# Antibody Fv mutants against a Blautia ThiS family protein

The target was a ThiS family protein from Blautia: MRIKIIVESIIIPKSGRDHELEVGADASAADVVKKMEEEGLTGSLTAAEVLQTHMLICNSKHIGPEAELKDGDTLMIIKTLLGG

The starting binder was an antibody Fv: VH: QVQLVQSGAEVKKPGASVKVSCKASGYTFLLFPISWVRQAPGQGIEWMGWIDAGDDETNYAQKVQGRVTMTTDRSTSTAYMDLRSLRSDDTAVYYCARYGPPGDDGTGGFFGMSVWGQGTTVTVSS VL: DVVMTQSPLSLPVTLGQPASISCRSSQSLLYEYGALLLNWFQQRPGQSPRRLIYKASSRDSGVPDRFSGSGSGTDFTLKISRVEAEDVGFYYCMQAVQDPLTFGGGTKVEIK

Predicted structure:
């Protein structure tokens, strides 16, 4: 299935932002972030580091890393700072 | 595992300064802000400010603005809090805390102080 | 500044019985995308605070499931389903919506 990625983060390179990724059926948000790491879209961060430092948004809702995504979903990955 | 180890207890006179250290281990130091809070004897917890270890940006609580400086040393993964012009009502236990899990739920540094140092007692008396 | 008000200030409980602590904020703690930025901390006697709950209802790793958080907007509750001797200490809520981060005044839980 295809997932669109939107990144709002000062610690992920601009080259890793606003992509479409092909992932397996029933992939979780964490699986998508792992795919991003495998494709070099997370800069020097591992998938685990991205998940620990970013909020995940799908369908305008905050989701956990185990949330299953659907074909055509947009996953927003947002680095938030305290007070921000 | 993530750990914050603070420097030892201090006894100071009014008008002096104190510098508390907080050595971090078990994680990538520059990815997570360090907050400083304090707790006076028999009192609640008061936030003093934070420092972003990645770029050394700081934000200080208004009550201590002008008297506090927070810094980091990335080569030693250590955060510092320097409080100047000490008064007797600065007597407290001072804590450093890192945002983010110990958990693995992907809601990291956004949601408050997950790991705390052991505390540093600072006593300000004549 | 966001004012955090806890009640009760002191909560004597019987071992094995439930306990409930209330926290109210002077403004909504609802943040972007439905996140409620309310944390609960436990401070055992002589120890550092330990985070129990974040996002109002999510337990930290290693926190026993007898602890649960709930609430919405400005009204939040921490519940202990069956109090154990090790639960003695102070409990604090904290908002993380804006600087300065502010804590409730604390609730002392003790065995009667």
């Amino acid at each position: 299935m295809r997932i669109k990625i939107i990144v709002e983060s000062i610690i992920i390179p601009k080259s890793g932002r606003d992509h479409e990724l092909e992932v397996g059926a029933d992939a979780s948000a964490a699986d998508v972030v792992k795919k991003m790491e495998e494709e070099g879209l997370t800069g020097s961060l591992t998938a685990a580091e991205v998940l620990q430092t970013h909020m995940l948004i799908c369908n305008s809702k905050h989701i956990g890393p185990e949330a299953e995504l659907k074909d055509g979903d947009t996953l927003m990955i947002i680095k938030t700072l305290l007070g921000g | 595992q993530v750990q914050l180890v603070q420097s030892g207890a201090e006894v100071k006179k009014p008008g002096a300064s104190v510098k508390v250290s907080c050595k971090a281990s078990g994680y990538t130091f520059l990815l997570f802000p360090i907050s400083w809070v304090r707790q006076a004897p028999g009192q609640g917890i008061e936030w003093m400010g934070w420092i972003d270890a990645g770029d050394d940006e700081t934000n200080y609580a208004q009550k201590v603005q002008g008297r506090v400086t927070m810094t980091t040393d990335r080569s030693t993964s250590t955060a510092y809090m320097d409080l100047r012009s000490l008064r007797s009502d600065d007597t407290a236990v001072y804590y450093c805390a890192r945002y983010g899990p110990p958990g693995d739920d992907g809601t990291g540094g956004f949601f408050g102080m997950s790991v705390w140092g052991q505390g540093t007692t600072v006593t300000v008396s004549s | 500044d966001v004012v955090m008000t806890q009640s009760p200030l002191s909560l004597p409980v019987t071992l094995g019985q439930p306990a409930s602590i209330s926290c109210r904020s002077s403004q909504s703690l609802l943040y972007e995308y439905g996140a409620l930025l309310l944390n609960w901390f436990q401070q055992r006697p002589g120890q550092s605070p330990r985070r129990l709950i974040y996002k109002a209802s999510s337990r930290d790793s290693g926190v026993p499931d007898r602890f649960s958080g709930s609430g919405s907007g400005t009204d939040f509750t921490l519940k202990i389903s069956r109090v154990e001797a090790e639960d003695v200490g102070f409990y604090y809520c904290m908002q993380a919506v804006q600087d300065p981060l502010t804590f409730g005044g604390g609730t002392k839980v003790e065995i009667k």

The target site comprised a helix around Gln52, strand residues including Met55, Ile57 and Lys79, loops around Ile11 and His62, and the tail ending at Gly84. Binder residues are marked HC (heavy chain) or LC (light chain) and numbered sequentially along each chain. Unmarked residues belong to the target.

All structures and effects here were computed by modelling the complex, and none was measured. The starting Fv, which had no reliably predicted pose, was the first working design.

## Leucine in place of LC Val97

This mutant and the working design were predicted to bind about equally. The mutation lengthened a hydrophobic CDR-L3 side chain, but the pose remained uncertain, and valine stayed.

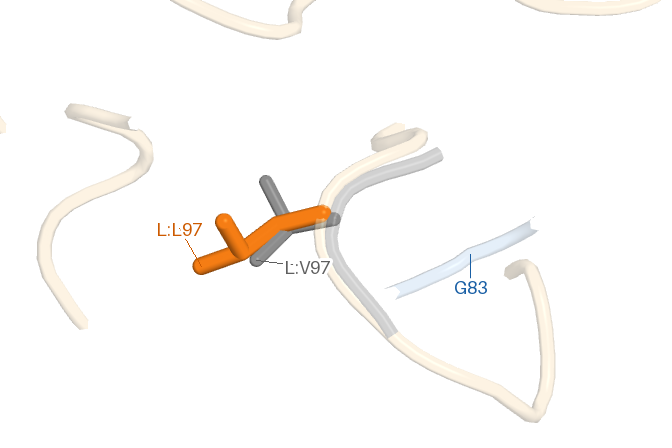
Leucine in place of LC Val97 is shown with Gly83, the old side chain gray, the new one orange and the target blue. Dashes in these pictures mark polar contacts in a single prediction; the description keeps to bonds found in a majority of the models.

## Asparagine in place of LC Ala96, leucine in place of LC Val97, methionine in place of LC Asp99

Predicted binding was weaker than that of the working design. These mutations made CDR-L3 bulkier and removed a negative charge, but no dependable contacts explained the loss.

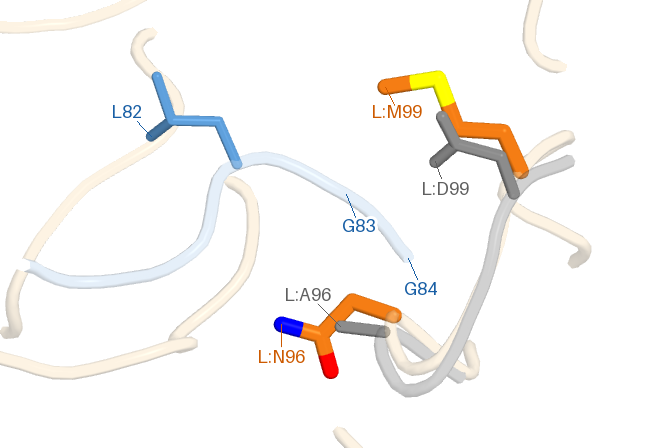
LC Met99 and LC Asn96 are shown with Leu82, Gly83 and Gly84.

## Glycine in place of HC Phe32, isoleucine in place of HC Thr107, methionine in place of HC Phe110

The modelled effect on binding counted as unfavorable. Losing aromatic rings from CDR-H1 and CDR-H3 may have cost packing surface, though neither design had a settled pose.

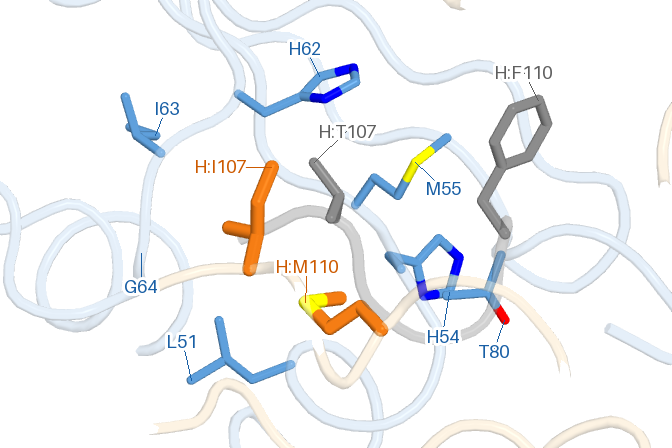
HC Met110 and HC Ile107 are shown with Leu51, Met55 and His62, the old binder overlaid on the new pose.

## Leucine in place of HC Phe111

The predicted effect on binding was roughly neutral. This CDR-H3 position stayed hydrophobic without its ring, the pose stayed unresolved, and phenylalanine was retained.

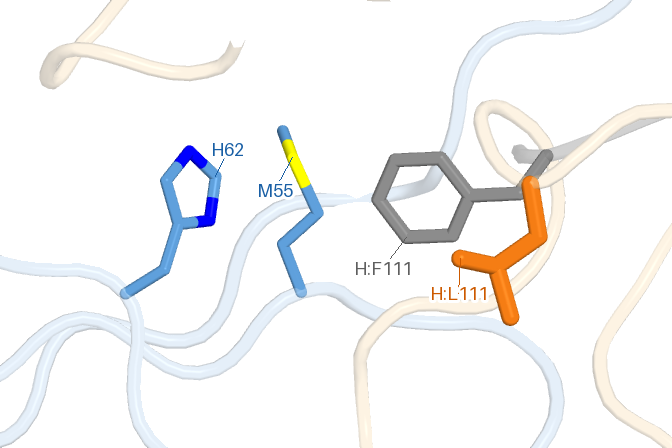
HC Leu111 is shown with Met55 and His62.

## Tyrosine in place of HC Leu31, leucine in place of HC Phe32, asparagine in place of LC Asp99

In this mutant, predicted binding was diminished. The mutations shifted an aromatic ring along CDR-H1 and neutralized a CDR-L3 charge. Without a trustworthy pose, the cause was unclear.

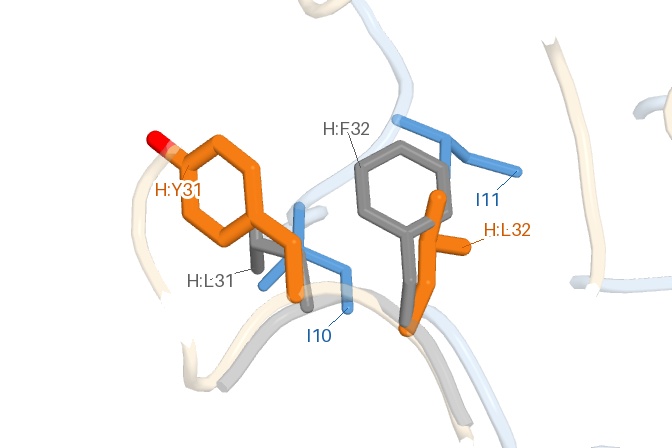
HC Tyr31 and HC Leu32 are shown with Ile10 and Ile11, the old binder overlaid on the new pose.

## Alanine in place of HC Phe111, leucine in place of LC Lys55, valine in place of LC Ala96

These mutations loosened the binder's predicted grip. CDR-H3 lost a large side chain while CDR-L2 and CDR-L3 became more hydrophobic, but no reliable contacts showed which mattered.

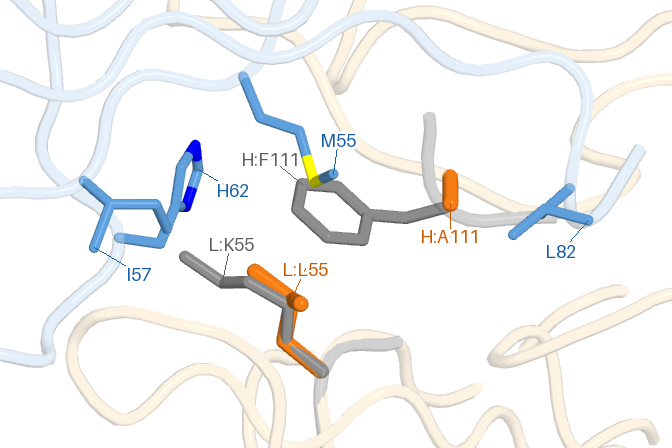
LC Leu55 and HC Ala111 are shown with Met55, Ile57, His62 and Leu82, the old binder overlaid on the new pose.

## Threonine in place of LC Tyr31

Against the working design, this mutant was predicted to bind more weakly. A small hydroxyl side chain replaced a CDR-L1 ring, with no firm pose to explain the result. The starting Fv remained the working design.

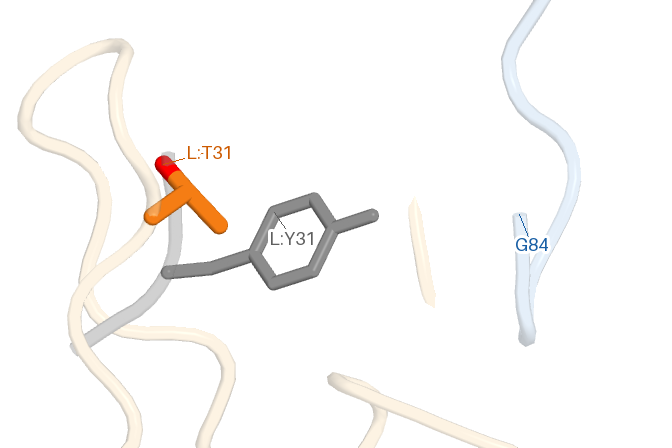
LC Thr31 is shown with Gly84.

## Phenylalanine in place of HC Thr107, aspartate in place of LC Tyr31, isoleucine in place of LC Leu37

Predicted binding was stronger, and this mutant became the working design. A credible pose emerged, with HC Phe107 lying against Leu51, Gly64 and Pro65, a largely nonpolar patch suited to a ring. LC Asp31 packed against His62 and hydrogen-bonded to it, as a carboxylate readily can. LC Ile37 made no consistent contact. Either new interaction may have helped, but neither was tested alone.

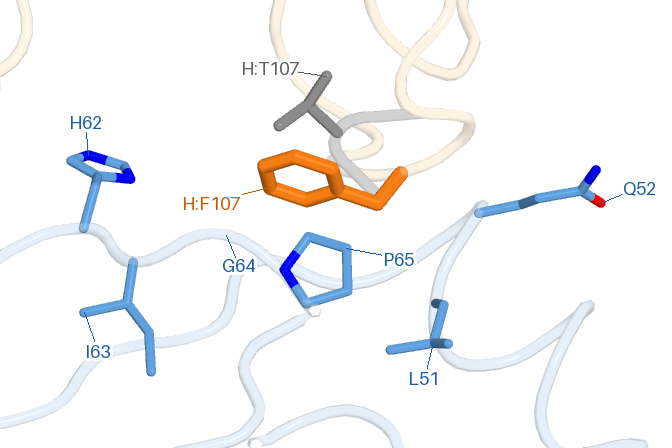
HC Phe107 is shown with Leu51, His62, Gly64 and Pro65.

## Glutamate in place of HC Leu31, tyrosine in place of HC Phe107, lysine in place of LC Gly34

The modelled effect was strongly unfavorable, and the pose became unreliable. HC Leu31 had rested against Leu45, Glu49 and Thr53, so glutamate there might have been repelled by Glu49. HC Tyr107 added a hydroxyl to the ring that had covered Leu51 and Pro65, while LC Gly34 had made no lasting contact. The effects could not be separated.

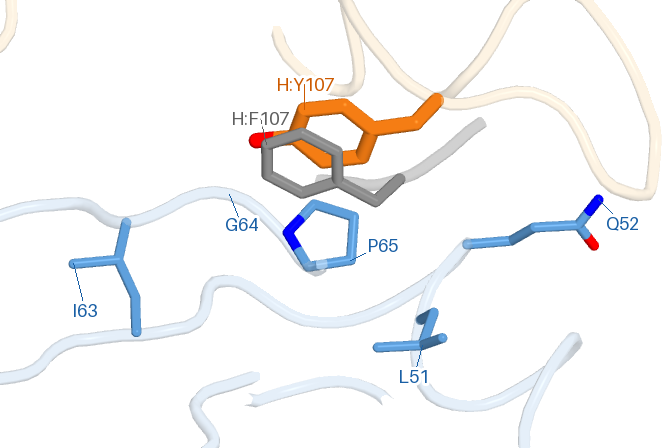
HC Tyr107 is shown with Leu51, Gly64 and Pro65, the mutant overlaid on the earlier pose.

## Tryptophan in place of HC Phe110

The effect on predicted binding was about neutral. The phenylalanine had packed against Leu82, whereas the larger indole met Met55 and Thr80. One contact surface apparently substituted for another, and the mutation was not kept.

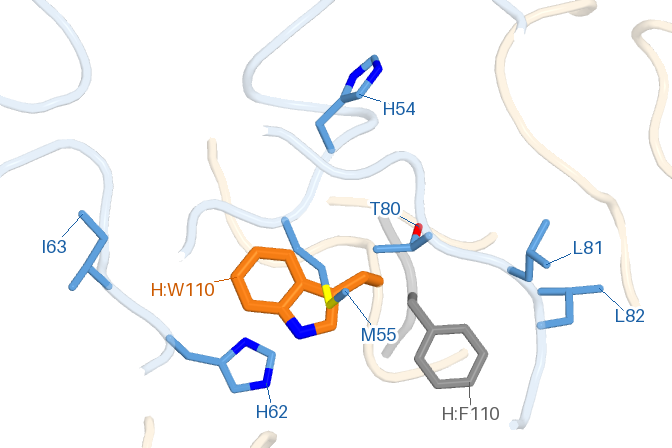
HC Trp110 is shown with Met55, Thr80 and Leu82.

## Leucine in place of HC Phe107, isoleucine in place of HC Phe110, glycine in place of LC Tyr33

Predicted binding was greatly diminished in this mutant, which had no dependable pose. Each mutation removed an interface ring: HC Phe107 from Leu51, Gly64 and Pro65, HC Phe110 from Leu82, and LC Tyr33 from Ile57, Ser60, His62 and Ile78. Glycine, lacking a side chain, probably left that last surface uncovered.

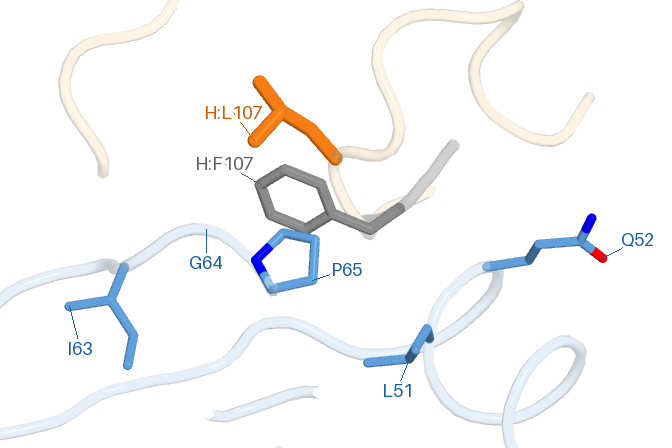
HC Leu107 is shown with Leu51, Gly64 and Pro65.

## Isoleucine in place of LC Asp31, aspartate in place of LC Tyr33, tryptophan in place of LC Asp99

These mutations sharply loosened the predicted grip and left the pose uncertain. The LC Ile31 side chain could not hydrogen-bond to His62, and LC Asp33 put a charge where a ring had covered Ile57 and Ile78. Both were plausible causes. LC Asp99 had made no stable contact.

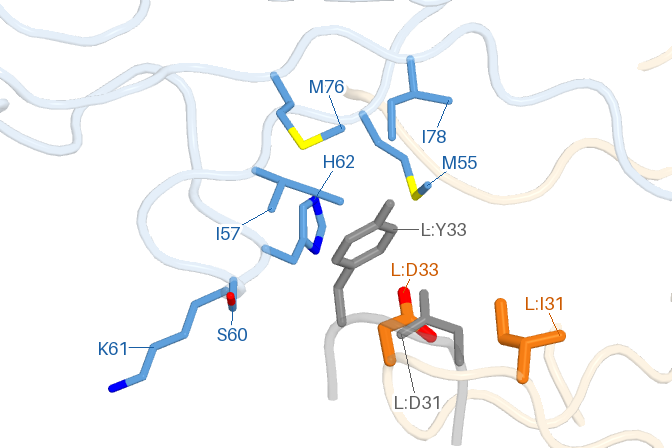
LC Asp33 and LC Ile31 are shown with Ile57, His62 and Ile78.

## Arginine in place of HC Pro33, proline in place of HC Phe107, phenylalanine in place of LC Tyr33

This mutant and the working design were predicted to bind similarly, so the latter stayed. LC Phe33 kept the tyrosine's contacts, suggesting that the hydroxyl was dispensable. HC Arg33 met Leu81 where proline had met Leu82, and HC Pro107 only grazed the patch around Leu51 and Pro65.

New contacts may have offset the lost ring: HC Trp50 reached Gly84, LC Ile37 met Leu82, and LC Ala96 formed a backbone hydrogen bond with Gly83.

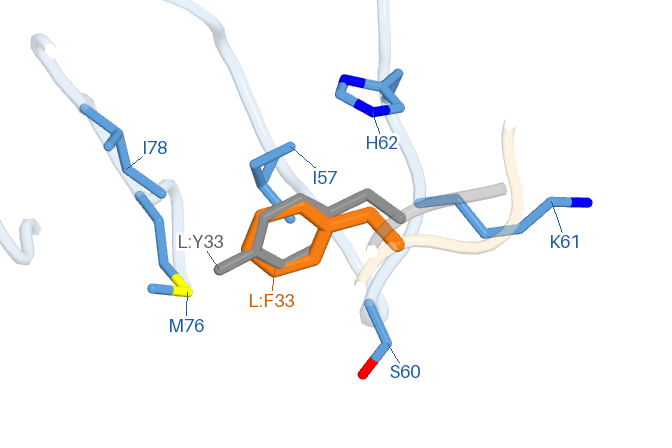
LC Phe33 is shown with Ile57, Ser60, His62 and Ile78.

## Glutamate in place of HC Gly54, asparagine in place of HC Asp105, asparagine in place of LC Ala96

Predicted binding exceeded that of the working design, and all three mutations were carried forward. None of the old residues had held a steady contact. HC Glu54 now packed against Ile11, presumably through its methylene groups, while HC Asn105 brushed Gln52 and LC Asn96 brushed Gly83. The added reach of CDR-H2 may have helped, though no mutant isolated it.

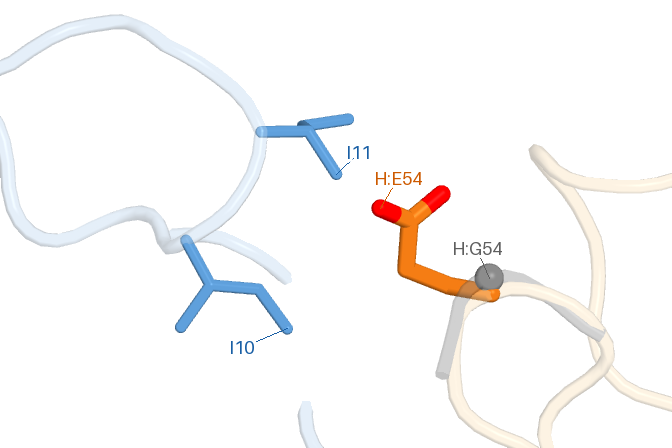
HC Glu54 is shown with Ile10 and Ile11.

## Valine in place of HC Phe110, tyrosine in place of HC Phe111, lysine in place of LC Tyr33

The modelled effect was very unfavorable, and no reliable pose remained. In the working design, HC Phe110 lay against Met55, His62 and Thr80, while HC Phe111 only skimmed His62. Valine offered less surface, and LC Lys33 brought a charge to the site of the tyrosine's contacts with Ile57 and Ile78. Either could have contributed.

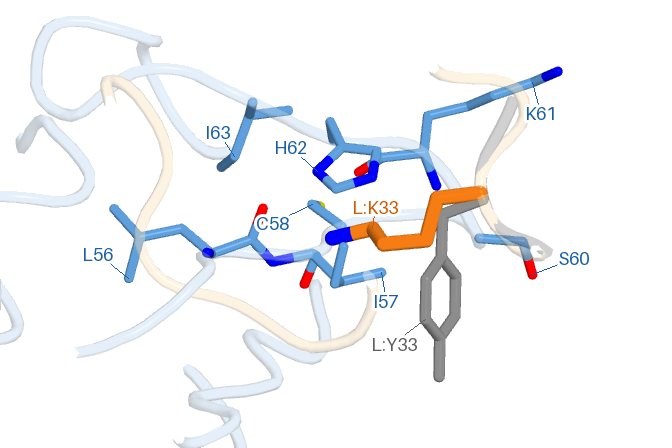
LC Lys33 is shown with Ile57, Ser60 and His62, the mutant overlaid on the earlier pose.

## Lysine in place of LC Glu32

The predicted effect on binding was favorable, and this mutant became the working design. The glutamate had made no regular contact, whereas lysine packed against Gly84. A positive charge may suit the carboxyl end of the target chain, although no salt bridge was identified.

Elsewhere, HC Leu31 gained Ile11, HC Pro33 and HC Trp50 moved from Leu82 to Leu81, and HC Tyr99 lost Leu82, suggesting that the tail had resettled.

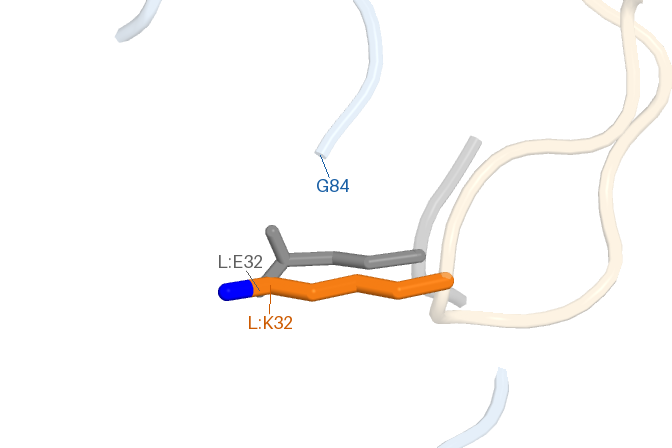
LC Lys32 is shown with Gly84.

## Glutamate in place of HC Asp52, proline in place of HC Ala53, leucine in place of LC Val97

Predicted binding was enhanced, and these mutations were kept. HC Glu52 preserved the aspartate's salt bridge with Lys79, and its longer side chain also reached Ile10. HC Pro53, like alanine, made no steady contact, but may have stiffened CDR-H2.

LC Leu97 packed against Gly83, where valine had only brushed Leu82 and Gly83. That mutation alone had been about neutral in the starting Fv, so its share here was uncertain.

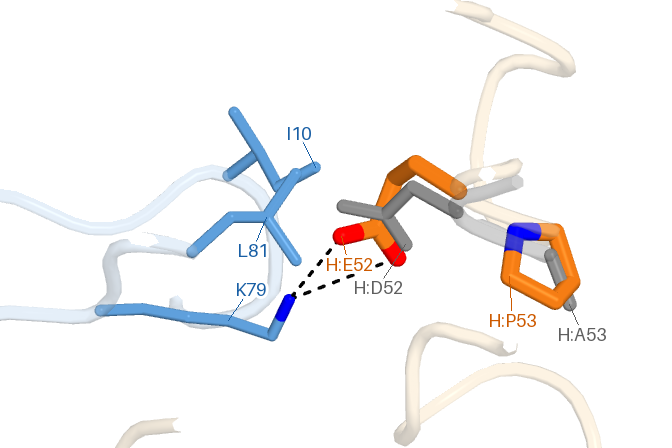
HC Glu52 and HC Pro53 are shown with Ile10, Lys79 and Leu81.

## The final design and the target's preferences

The last mutant was the best overall: VH: QVQLVQSGAEVKKPGASVKVSCKASGYTFLLFPISWVRQAPGQGIEWMGWIEPEDDETNYAQKVQGRVTMTTDRSTSTAYMDLRSLRSDDTAVYYCARYGPPGDNGFGGFFGMSVWGQGTTVTVSS VL: DVVMTQSPLSLPVTLGQPASISCRSSQSLLDKYGALILNWFQQRPGQSPRRLIYKASSRDSGVPDRFSGSGSGTDFTLKISRVEAEDVGFYYCMQNLQDPLTFGGGTKVEIK

It was predicted to bind far better than the starting Fv, with moderate confidence in its interface.

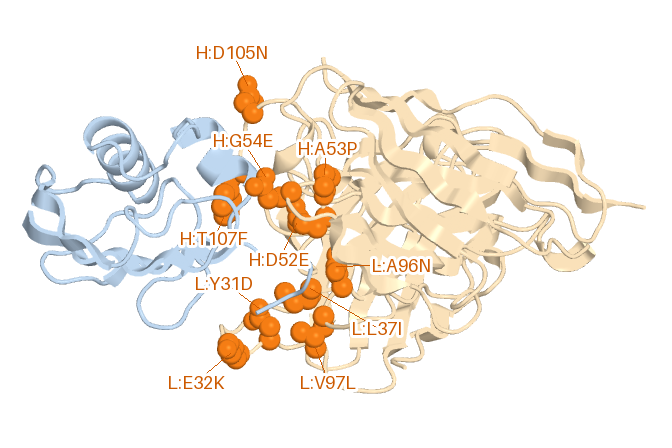
The final complex is shown with the target pale blue, the binder pale orange and side chains differing from the start as orange spheres.

The predictions favored an aromatic ring at LC position 33, covering Met55, Ile57, His62 and Ile78. Beside it, they favored LC Asp31 hydrogen-bonding to His62 and the Gly84 backbone, and LC Lys32 against Gly84, the only gain traced to a single mutation. The tail was further held by backbone hydrogen bonds from LC Asn96 and by packing from LC Leu97, HC Phe111, HC Pro33, HC Trp50 and HC Tyr99.

On the heavy chain, the models favored an acid at position 52 for Lys79, side chains long enough at 52 and 54 to reach Ile10 and Ile11, and leucine at 31 against Ile11 and Leu45. HC Phe110 covered Met55, and tryptophan had done about as well there. HC Phe107 covered Leu51 and Pro65, although proline was tolerated alongside other mutations.

The predictions argued against glycine or charged residues at LC 33, isoleucine at LC 31, glutamate at HC 31 and aliphatic replacements at HC 110. Each was tried only in combination, so none was shown to be harmful alone.